Designing a minibinder against an SCP2 domain-containing protein

A leucine on a target helix, ringed by aromatic side chains from the binder, was the most distinctive residue of this site. The target was an SCP2 domain-containing protein from Actinomycetes, and the binder was a helical miniprotein of 81 residues. All structures and binding effects described here were inferred by computation, not observed in experiments.

Target sequence: MTVGPLFPPERLAALRSGDLADVRAALAGLPRAELAAWLATSEGEAVLRTVFERMPERYTGGPMDGQQTARWVVEREPAETLAYDLVLTEDNCEVRRTGTSGEPTVTLTLDAVSFVEMASAAAQGMDLLLQGRLQIQGDVHLAVRMESLFGLAAPGEPG

Starting binder: HISFEEALERFRYLTKKYRKSKAEGESEFFLEEILEDLIKAFKEIFHFLFPGDDFEEFEKFYSDDDFKNWIKDFLKKLDKQ

Co-folded model of the target and the binder:
């Protein structure tokens, strides 16, 4: 599996940019196996960390009962699983490493490719759930709101 | 009503059945029967995810054709993977 030739500087810059359109364009044409292998490297891990750390900037919020915690578990075999807690209120989002908060309201588990696709709006969470690529434990109602809370929901989704 | 996990498992099973049957050249009638079952399973999942609506009220706003079209788009996305 080749990582270097598929990741020229301009693609790497787009992946690091945090701009949804640039990230989606950078993901286009990458075979999933190649993307998965790269996301398991230290360079890919840095991108995943940046996505999480910028979540507060993207949070649009919405009606919420107090404080809710969404635990995201991103699987990157053979690399170590990456996990973050998003601590949410109606108008605020904080990002914490898992294990520094109490019991989460919901846990979302998915592979790194699925996570990047969902985070860039290249894939819809409902599609990932129906395919078995996304697993939800806990409050499924909070889980389905993640996309809208971060401004990723497409018009015309049921509900 | 079946559990959320059971509805998901049923939907995923029917999706695999549809795609395998289509690849094997099964008739349009057979594929349509699977689509009808997919619509039913999808509605069960939808009910669990969006419980704020009365299921009967929900059906006033979304037809079976709306759900069928969504499922066909979903299946098309899977074929492009």
């Amino acid at each position: 599996m080749t990582v270097g030739p598929l990741f020229p500087p301009e693609r790497l810059a787009a992946l690091r940019s945090g701009d949804l359109a640039d990230v989606r364009a950078a993901l286009a044409g990458l075979p999933r196996a190649e993307l998965a292998a790269w996301l398991a490297t230290s360079e890919g891990e840095a991108v995943l960390r940046t996505v999480f750390e910028r979540m507060p900037e993207r949070y649009t919020g919405g009606p919420m009962d107090g404080q809710q915690t969404a635990r995201w578990v991103v699987e990157r075999e053979p690399a170590e699983t990456l996990a973050y807690d998003l601590v949410l209120t109606e108008d605020n989002c904080e990002v914490r490493r898992t294990g520094t908060s109490g019991e989460p309201t919901v846990t979302l588990t998915l592979d790194a490719v699925s996570f990047v696709e969902m985070a860039s709006a290249a894939a819809q969470g409902m599609d990932l759930l129906l395919q078995g690529r996304l697993q939800i434990q806990g409050d499924v109602h909070l889980a389905v709101r993640m996309e809208s809370l971060f401004g990723l929901a497409a018009p015309g989704e049921p509900g | 009503h079946i559990s959320f996990e059971e509805a998901l498992e049923r939907f995923r099973y029917l999706t695999k059945k549809y795609r395998k049957s289509k690849a094997e050249g099964e008739s349009e009638f057979f594929l349509e029967e699977i689509l009808e079952d997919l619509i039913k399973a999808f509605k069960e999942i939808f009910h669990f995810l969006f419980p704020g609506d009365d299921f009967e009220e929900f059906e006033k706003f979304y037809s079976d054709d709306d759900f069928k079209n969504w499922i066909k788009d979903f299946l098309k996305k899977l074929d492009k993977q």

That leucine, target L130, met binder F11, F42, W70 and F74. Binder L8 lay against target L129, while binder R12 hydrogen-bonded to the backbone of L129 and L130. Binder L49 covered target M126, V140 and V144, and binder K77 formed a salt bridge with target D127. Each step edited the working design, the best binder so far, and was compared with it.

Step 1. P51H, F74K and L78N together gave a large predicted loss. In helix 4, K74 formed a salt bridge with target D127 but gave up the phenylalanine's contacts with L130 and Q131, while binder K77 lost its bonds to D127 and Q124. N78 hydrogen-bonded to target Q131, and H51 still met H141. Trading nonpolar contact for a competing charge may have been costly, though no edit was isolated.

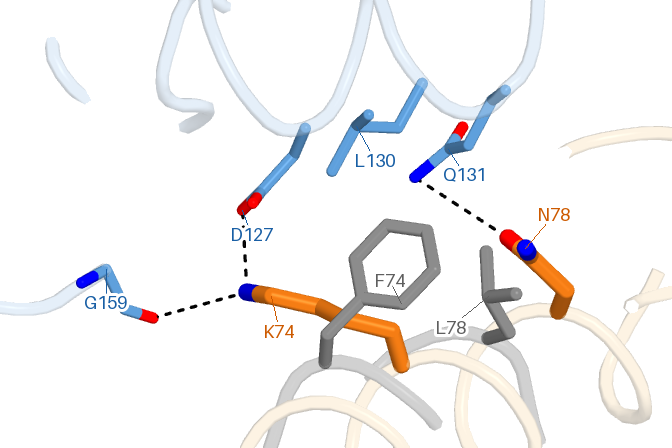
F74K and L78N are shown near target D127, L130 and Q131, with old side chains gray, new ones orange and target residues blue. Only one of the repeated predictions is pictured each time, with dashes for its possible hydrogen bonds; some don't hold up in repeat predictions, and the text doesn't count them.

Step 2. F74L alone was expected to hurt. Leucine kept contact with target L130 and Q131 but no longer reached D127, and hydrogen bonds from binder R12 to L130 and K77 to Q124 disappeared. A flat ring probably spanned this surface better than a branched chain.

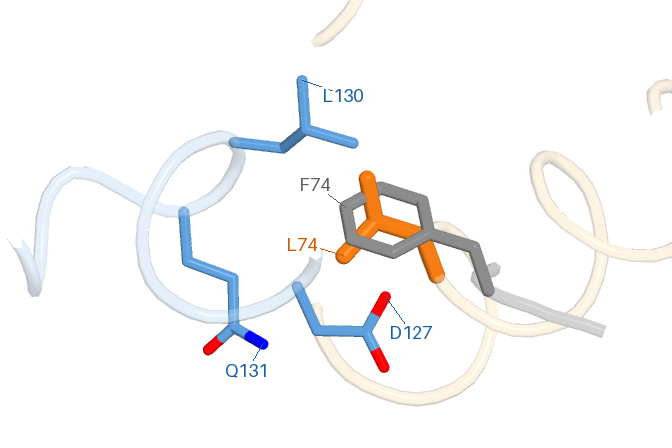
F74L is shown beside target D127, L130 and Q131.

Step 3. With F50Y, predicted binding was stronger. This loop residue still rested on target V144, now with a hydroxyl available for hydrogen bonding. Binder F4 gained contact with target L129 and F58 with P158, while K77 lost its bond to Q124. The contacts did not clearly explain the gain. Y50 entered the working design.

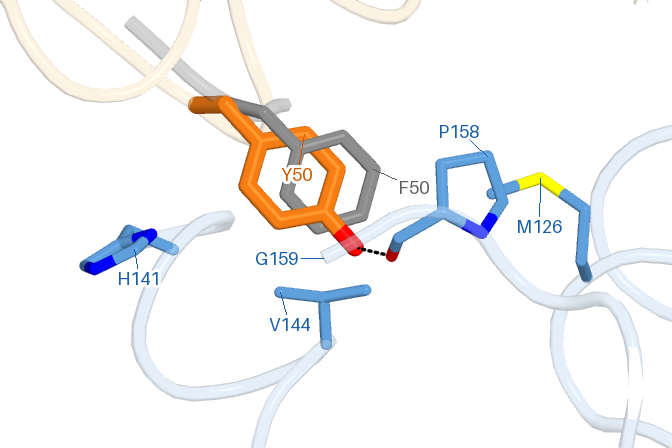
F50Y is shown with target M126, H141, V144 and P158.

Step 4. Y62K and F74H produced a predicted gain. H74 stayed against target L130 and D127 and added a hydrogen bond to D127, while K62, in a loop, gave up the tyrosine's contact with P158. Binder I45 newly reached L130, and W70 reached D127. A polar ring plausibly suited this border between a leucine and an aspartate, although the credit could not be divided. Both edits were carried forward.

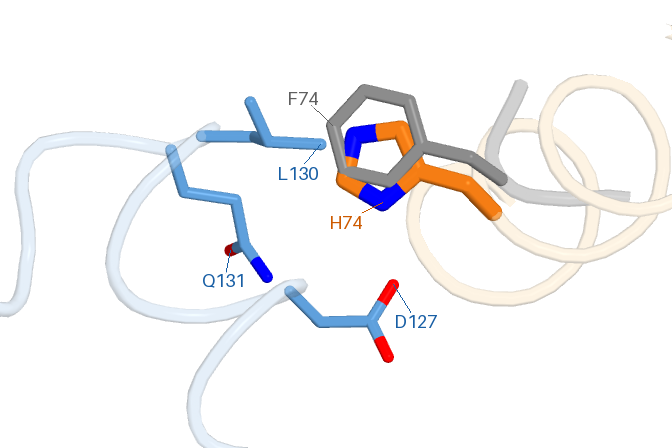
F74H is shown beside target D127, L130 and Q131.

Step 5. D53E caused a large decrease in predicted affinity. Neither acid made lasting contact with the target, but the contacts of binder I45 with L130 and W70 with D127 vanished as others formed. The shorter aspartate may have shaped its loop; direct contacts offered no explanation.

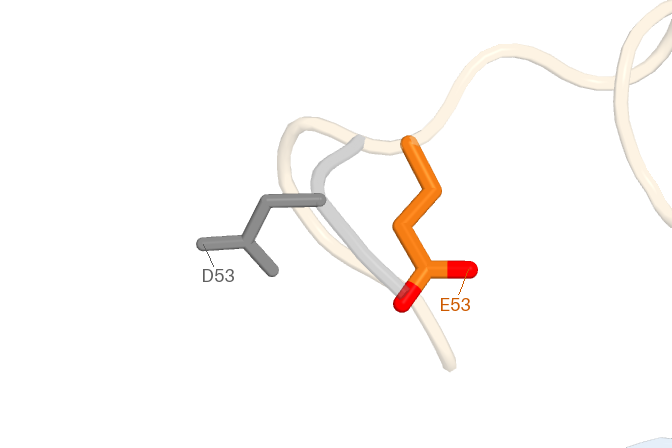
D53E is shown with the old binder laid onto the new pose and no target residue close enough to draw.

Step 6. E33G left predicted binding about the same. This helix 2 position lay clear of the target before and after, and it apparently tolerated even glycine, which usually destabilizes helices. The working design kept E33.

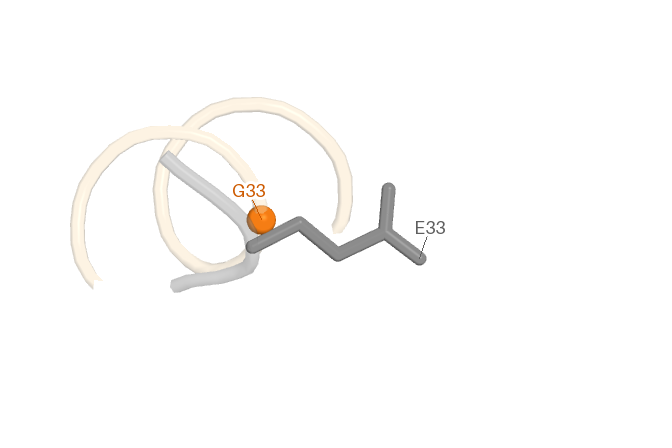
E33G is shown, with no target residue near enough to draw.

Step 7. After Y50M, predicted binding was weaker. In the working design, Y50 touched target V144 and P158 and hydrogen-bonded to the P158 backbone. Methionine retained only V144. Together with step 3, this suggested that tyrosine's reach and hydroxyl were useful here.

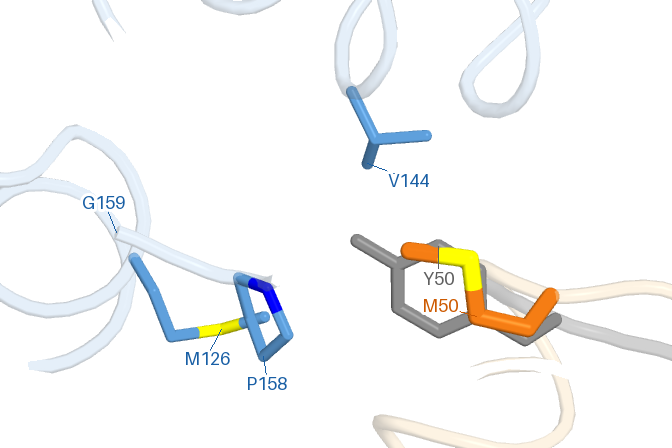
Y50M is shown with target M126, V144 and P158.

Step 8. T15E, E32D and F48N were expected to hurt greatly. E15 brought a charge to the fringe of target L130, which binder I45 no longer touched, and D32 stayed away from the target. F48 had grazed target V140 and H141, whereas N48 made a backbone hydrogen bond to H141. An acid beside the leucine or the missing ring could have been responsible.

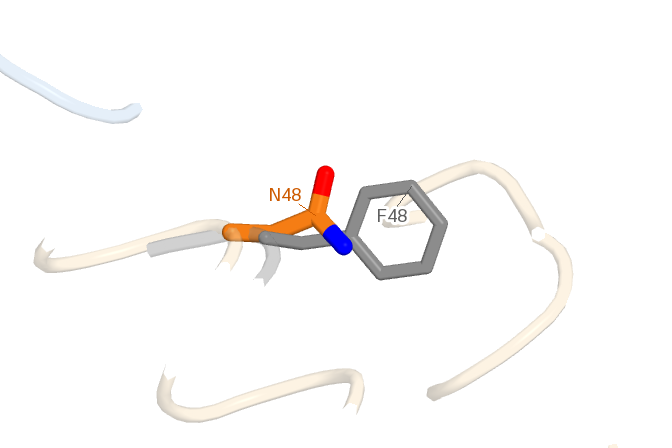
F48N is shown, with no target residue within drawing range.

Step 9. For E5A and L49F, the predicted loss was large. Position 5 stayed out of the interface. At the end of helix 2, F49 kept target M126 and V144 and gained L129, but lost V140 and the backbone hydrogen bond to H141. Its neighbors Y50 and P51 came away from target V144 and H141, suggesting that the ring was too bulky.

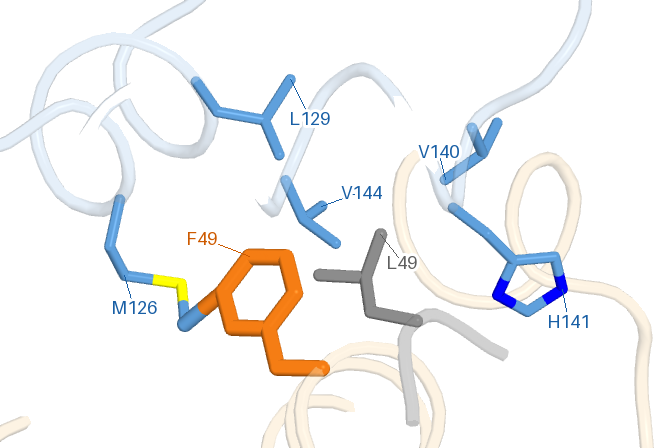
L49F is shown among target M126, L129, V140, H141 and V144.

Step 10. Predicted affinity decreased sharply with L8F, F11L and L49M. The original residues had covered target L129, L130 and the patch around V140, respectively. The variant could not be placed reliably on the target, so its contacts were unknown. All three replacements were hydrophobic, which suggested that shape mattered too.

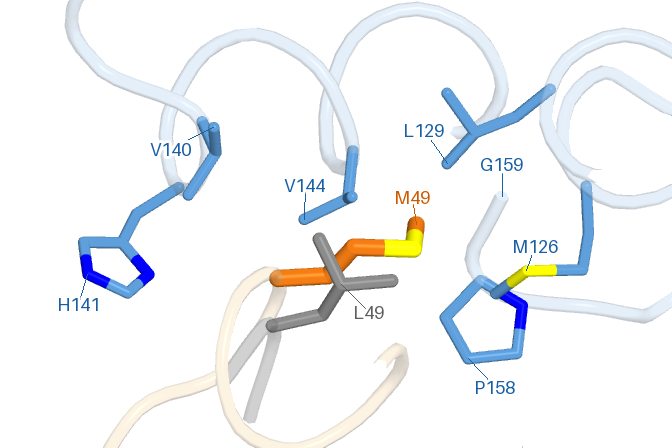
L49M is shown near target M126, V140 and V144, with the variant laid onto the earlier design's pose.

Step 11. K77M by itself made predicted binding much weaker. Methionine still lay against target D127 but could not form the lysine's salt bridge, and binder P51 lost contact with H141. The aspartate appeared to need a positive partner on helix 4.

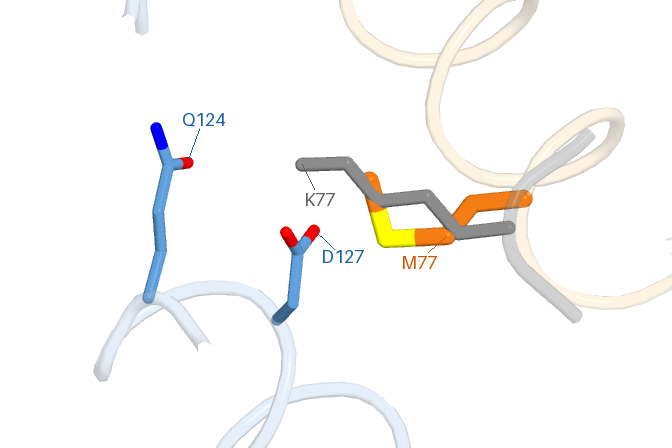
K77M is shown beside target Q124 and D127.

Step 12. Y50H with K60E brought a predicted loss. H50 only brushed target V144 and lost the tyrosine's ties to P158, while binder L49 lost its backbone bond to H141. In helix 3, E60 still touched target G156 but placed a negative charge near E157. Both the shorter ring and the repulsion were plausible causes.

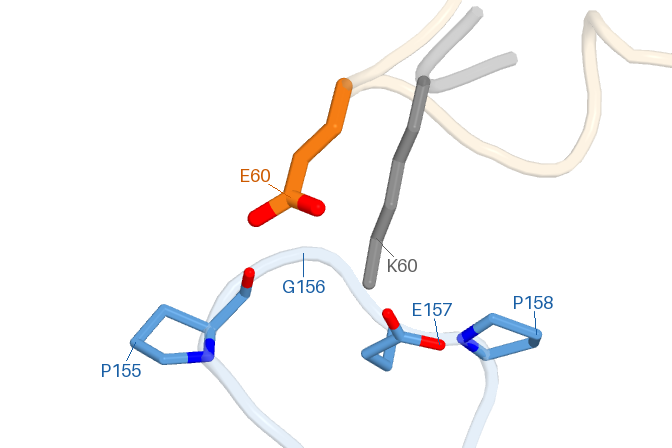
K60E is shown along target P155, G156, E157 and P158.

Step 13. L8A, Y50E and E57K led to a large predicted loss. A8 no longer reached target L129, E50 abandoned V144 and P158, and K57 lacked the glutamate's glancing contact with P158. Target L130 also lost its backbone bond from binder R12 and its contact with I45. Removing nonpolar cover on both sides of the site probably loosened the fit.

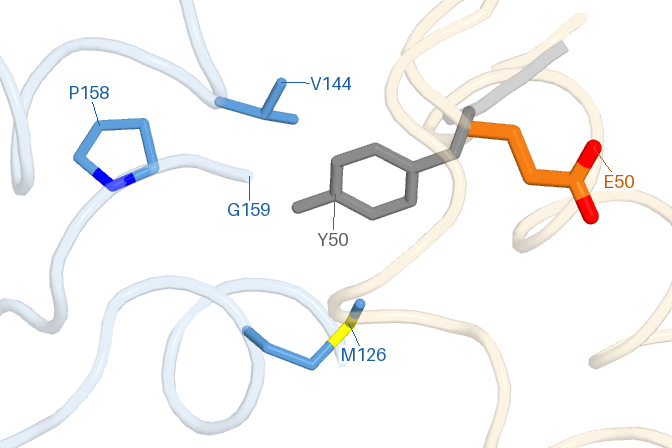
Y50E is shown with target M126, V144 and P158.

Step 14. Predicted binding was far weaker with F11M and Y50K. The edits replaced the rings that had met target L130 and V144 with flexible chains, one of them charged. No trustworthy model of the complex emerged, so neither loss could be traced to new contacts.

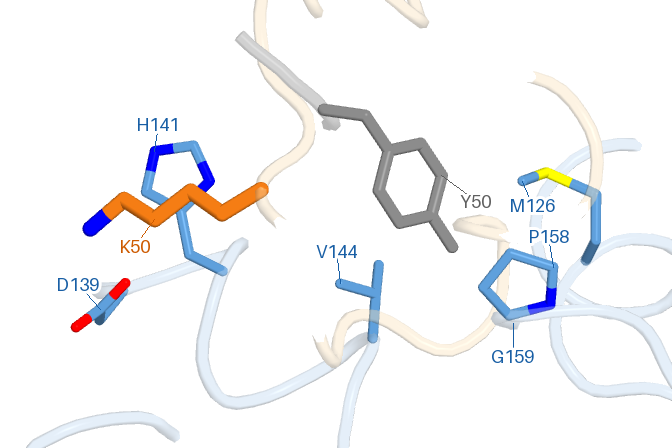
Y50K is shown near target H141, V144 and P158, with the variant laid onto the earlier design's pose.

Step 15. R12L was expected to hurt severely. From helix 1, arginine had hydrogen-bonded to the backbone of target L129 and L130 and rested on G132. Leucine merely skimmed L130, Q131 and G132, and binder H74 and L49 lost their hydrogen bonds too. Backbone carbonyls at the end of a helix welcome donors, which leucine's side chain lacks.

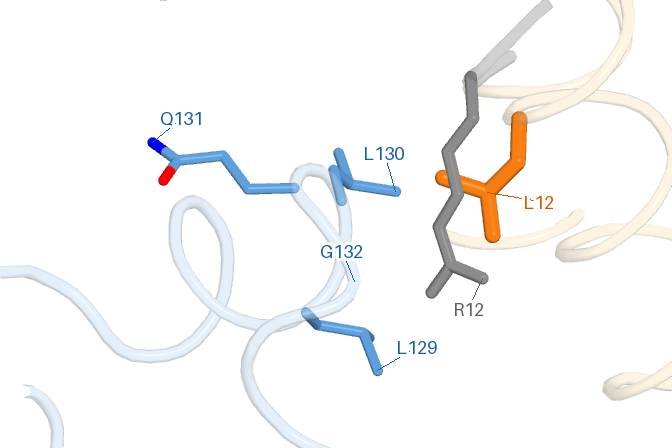
R12L is shown beside target L129, L130, Q131 and G132.

Step 16. Y50M, F61H and W70K lowered predicted affinity greatly. Tryptophan had spanned target M126, D127 and L130, whereas K70 only grazed P158. M50 made just faint contact with target H141, and position 61 stayed out of the interface. Since Y50M alone had cost less, losing the broad tryptophan ring likely added to the damage, though F61H could have contributed.

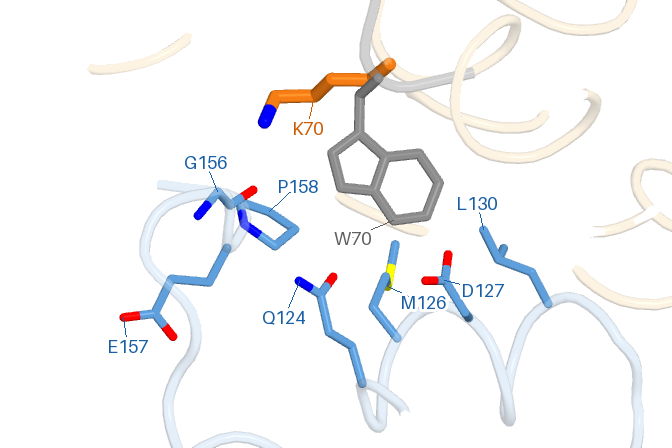
W70K is shown with target M126, D127, L130 and P158.

Step 17. R12H, Y50R and E57I resulted in a large predicted loss. H12 preserved the hydrogen bonds to the backbone of target L129 and L130 and added one to G132. However, R50 left V144 and P158 and scarcely reached H141, while I57 had no target partner. Position 50 was again a likely culprit, so histidine's worth at position 12 remained unsettled.

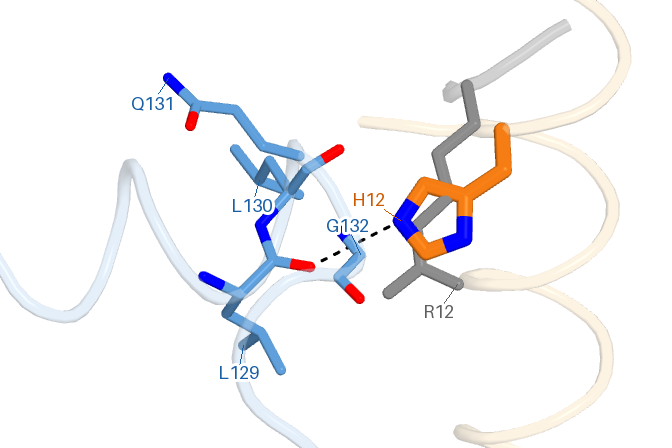
R12H is shown beside target L129, L130, Q131 and G132.

Step 18. With R19L and I39V, predicted affinity was essentially unchanged. These positions in helices 1 and 2 stayed clear of the target, and the backbone bond to target H141 simply moved from binder L49 to F48. Neither edit was kept.

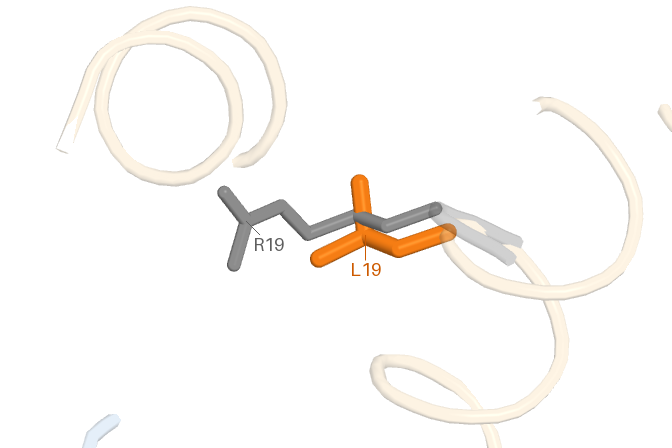
R19L is shown, with no target residue close enough to appear.

Step 19. E36T, F46L and D73N were expected to help. In helix 2, L46 lightly touched target M126, where F46 had no lasting contact in the working design. Positions 36 and 73 were outside the interface both before and after. The contacts explained little; removing two negative charges or repacking the helix may have helped. All three edits were carried forward.

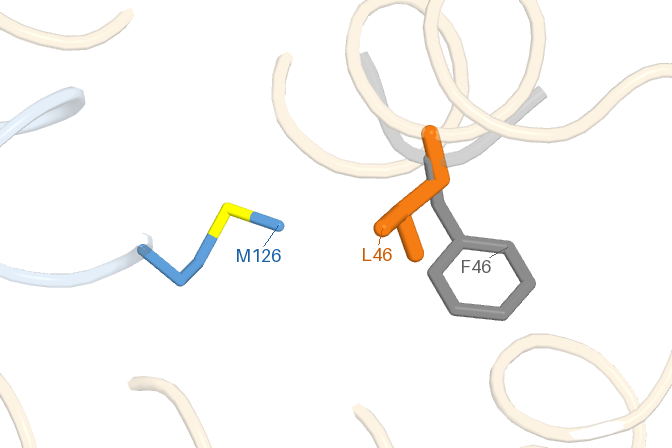
F46L is shown beside target M126.

The best design overall came from step 19 and carried E36T, F46L, F50Y, Y62K, D73N and F74H. Its predicted binding was much stronger than that of the starting binder, and its interface was modelled with confidence.

Final binder: HISFEEALERFRYLTKKYRKSKAEGESEFFLEEILTDLIKAFKEILHFLYPGDDFEEFEKFKSDDDFKNWIKNHLKKLDKQ

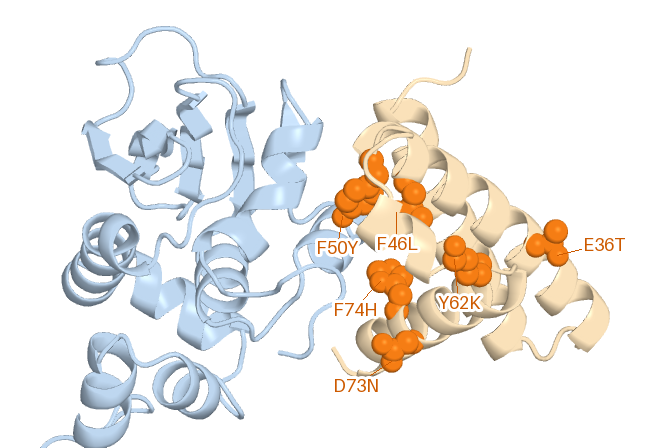
The final complex is shown with the target pale blue, the binder pale orange and side chains that differ from the start as orange spheres.

The predictions favored well-fitted nonpolar cover at the center of this site: binder F11, F42, I45 and W70 around target L130, L8 on L129, and L49 across M126, L129, V140 and V144. Tyrosine was the best residue tried at binder position 50, beside target V144, although its bond to P158 was absent from the final model.

At the rim, the predictions favored polar partners: a donor such as binder R12 for the backbone of target L129 and L130, and a positive charge at binder 77 for target D127. A ring suited binder 74, with histidine able to touch target L130 while bonding to D127.

The clearest things to avoid, each tested alone, were nonpolar replacements for binder R12 or K77, leucine at 74, methionine at 50 and glutamate at 53, even though that position lay off the interface. Resizing binder L8, F11, L49 or W70, or putting a charge at 50, also accompanied large predicted losses, but only in combination with other edits.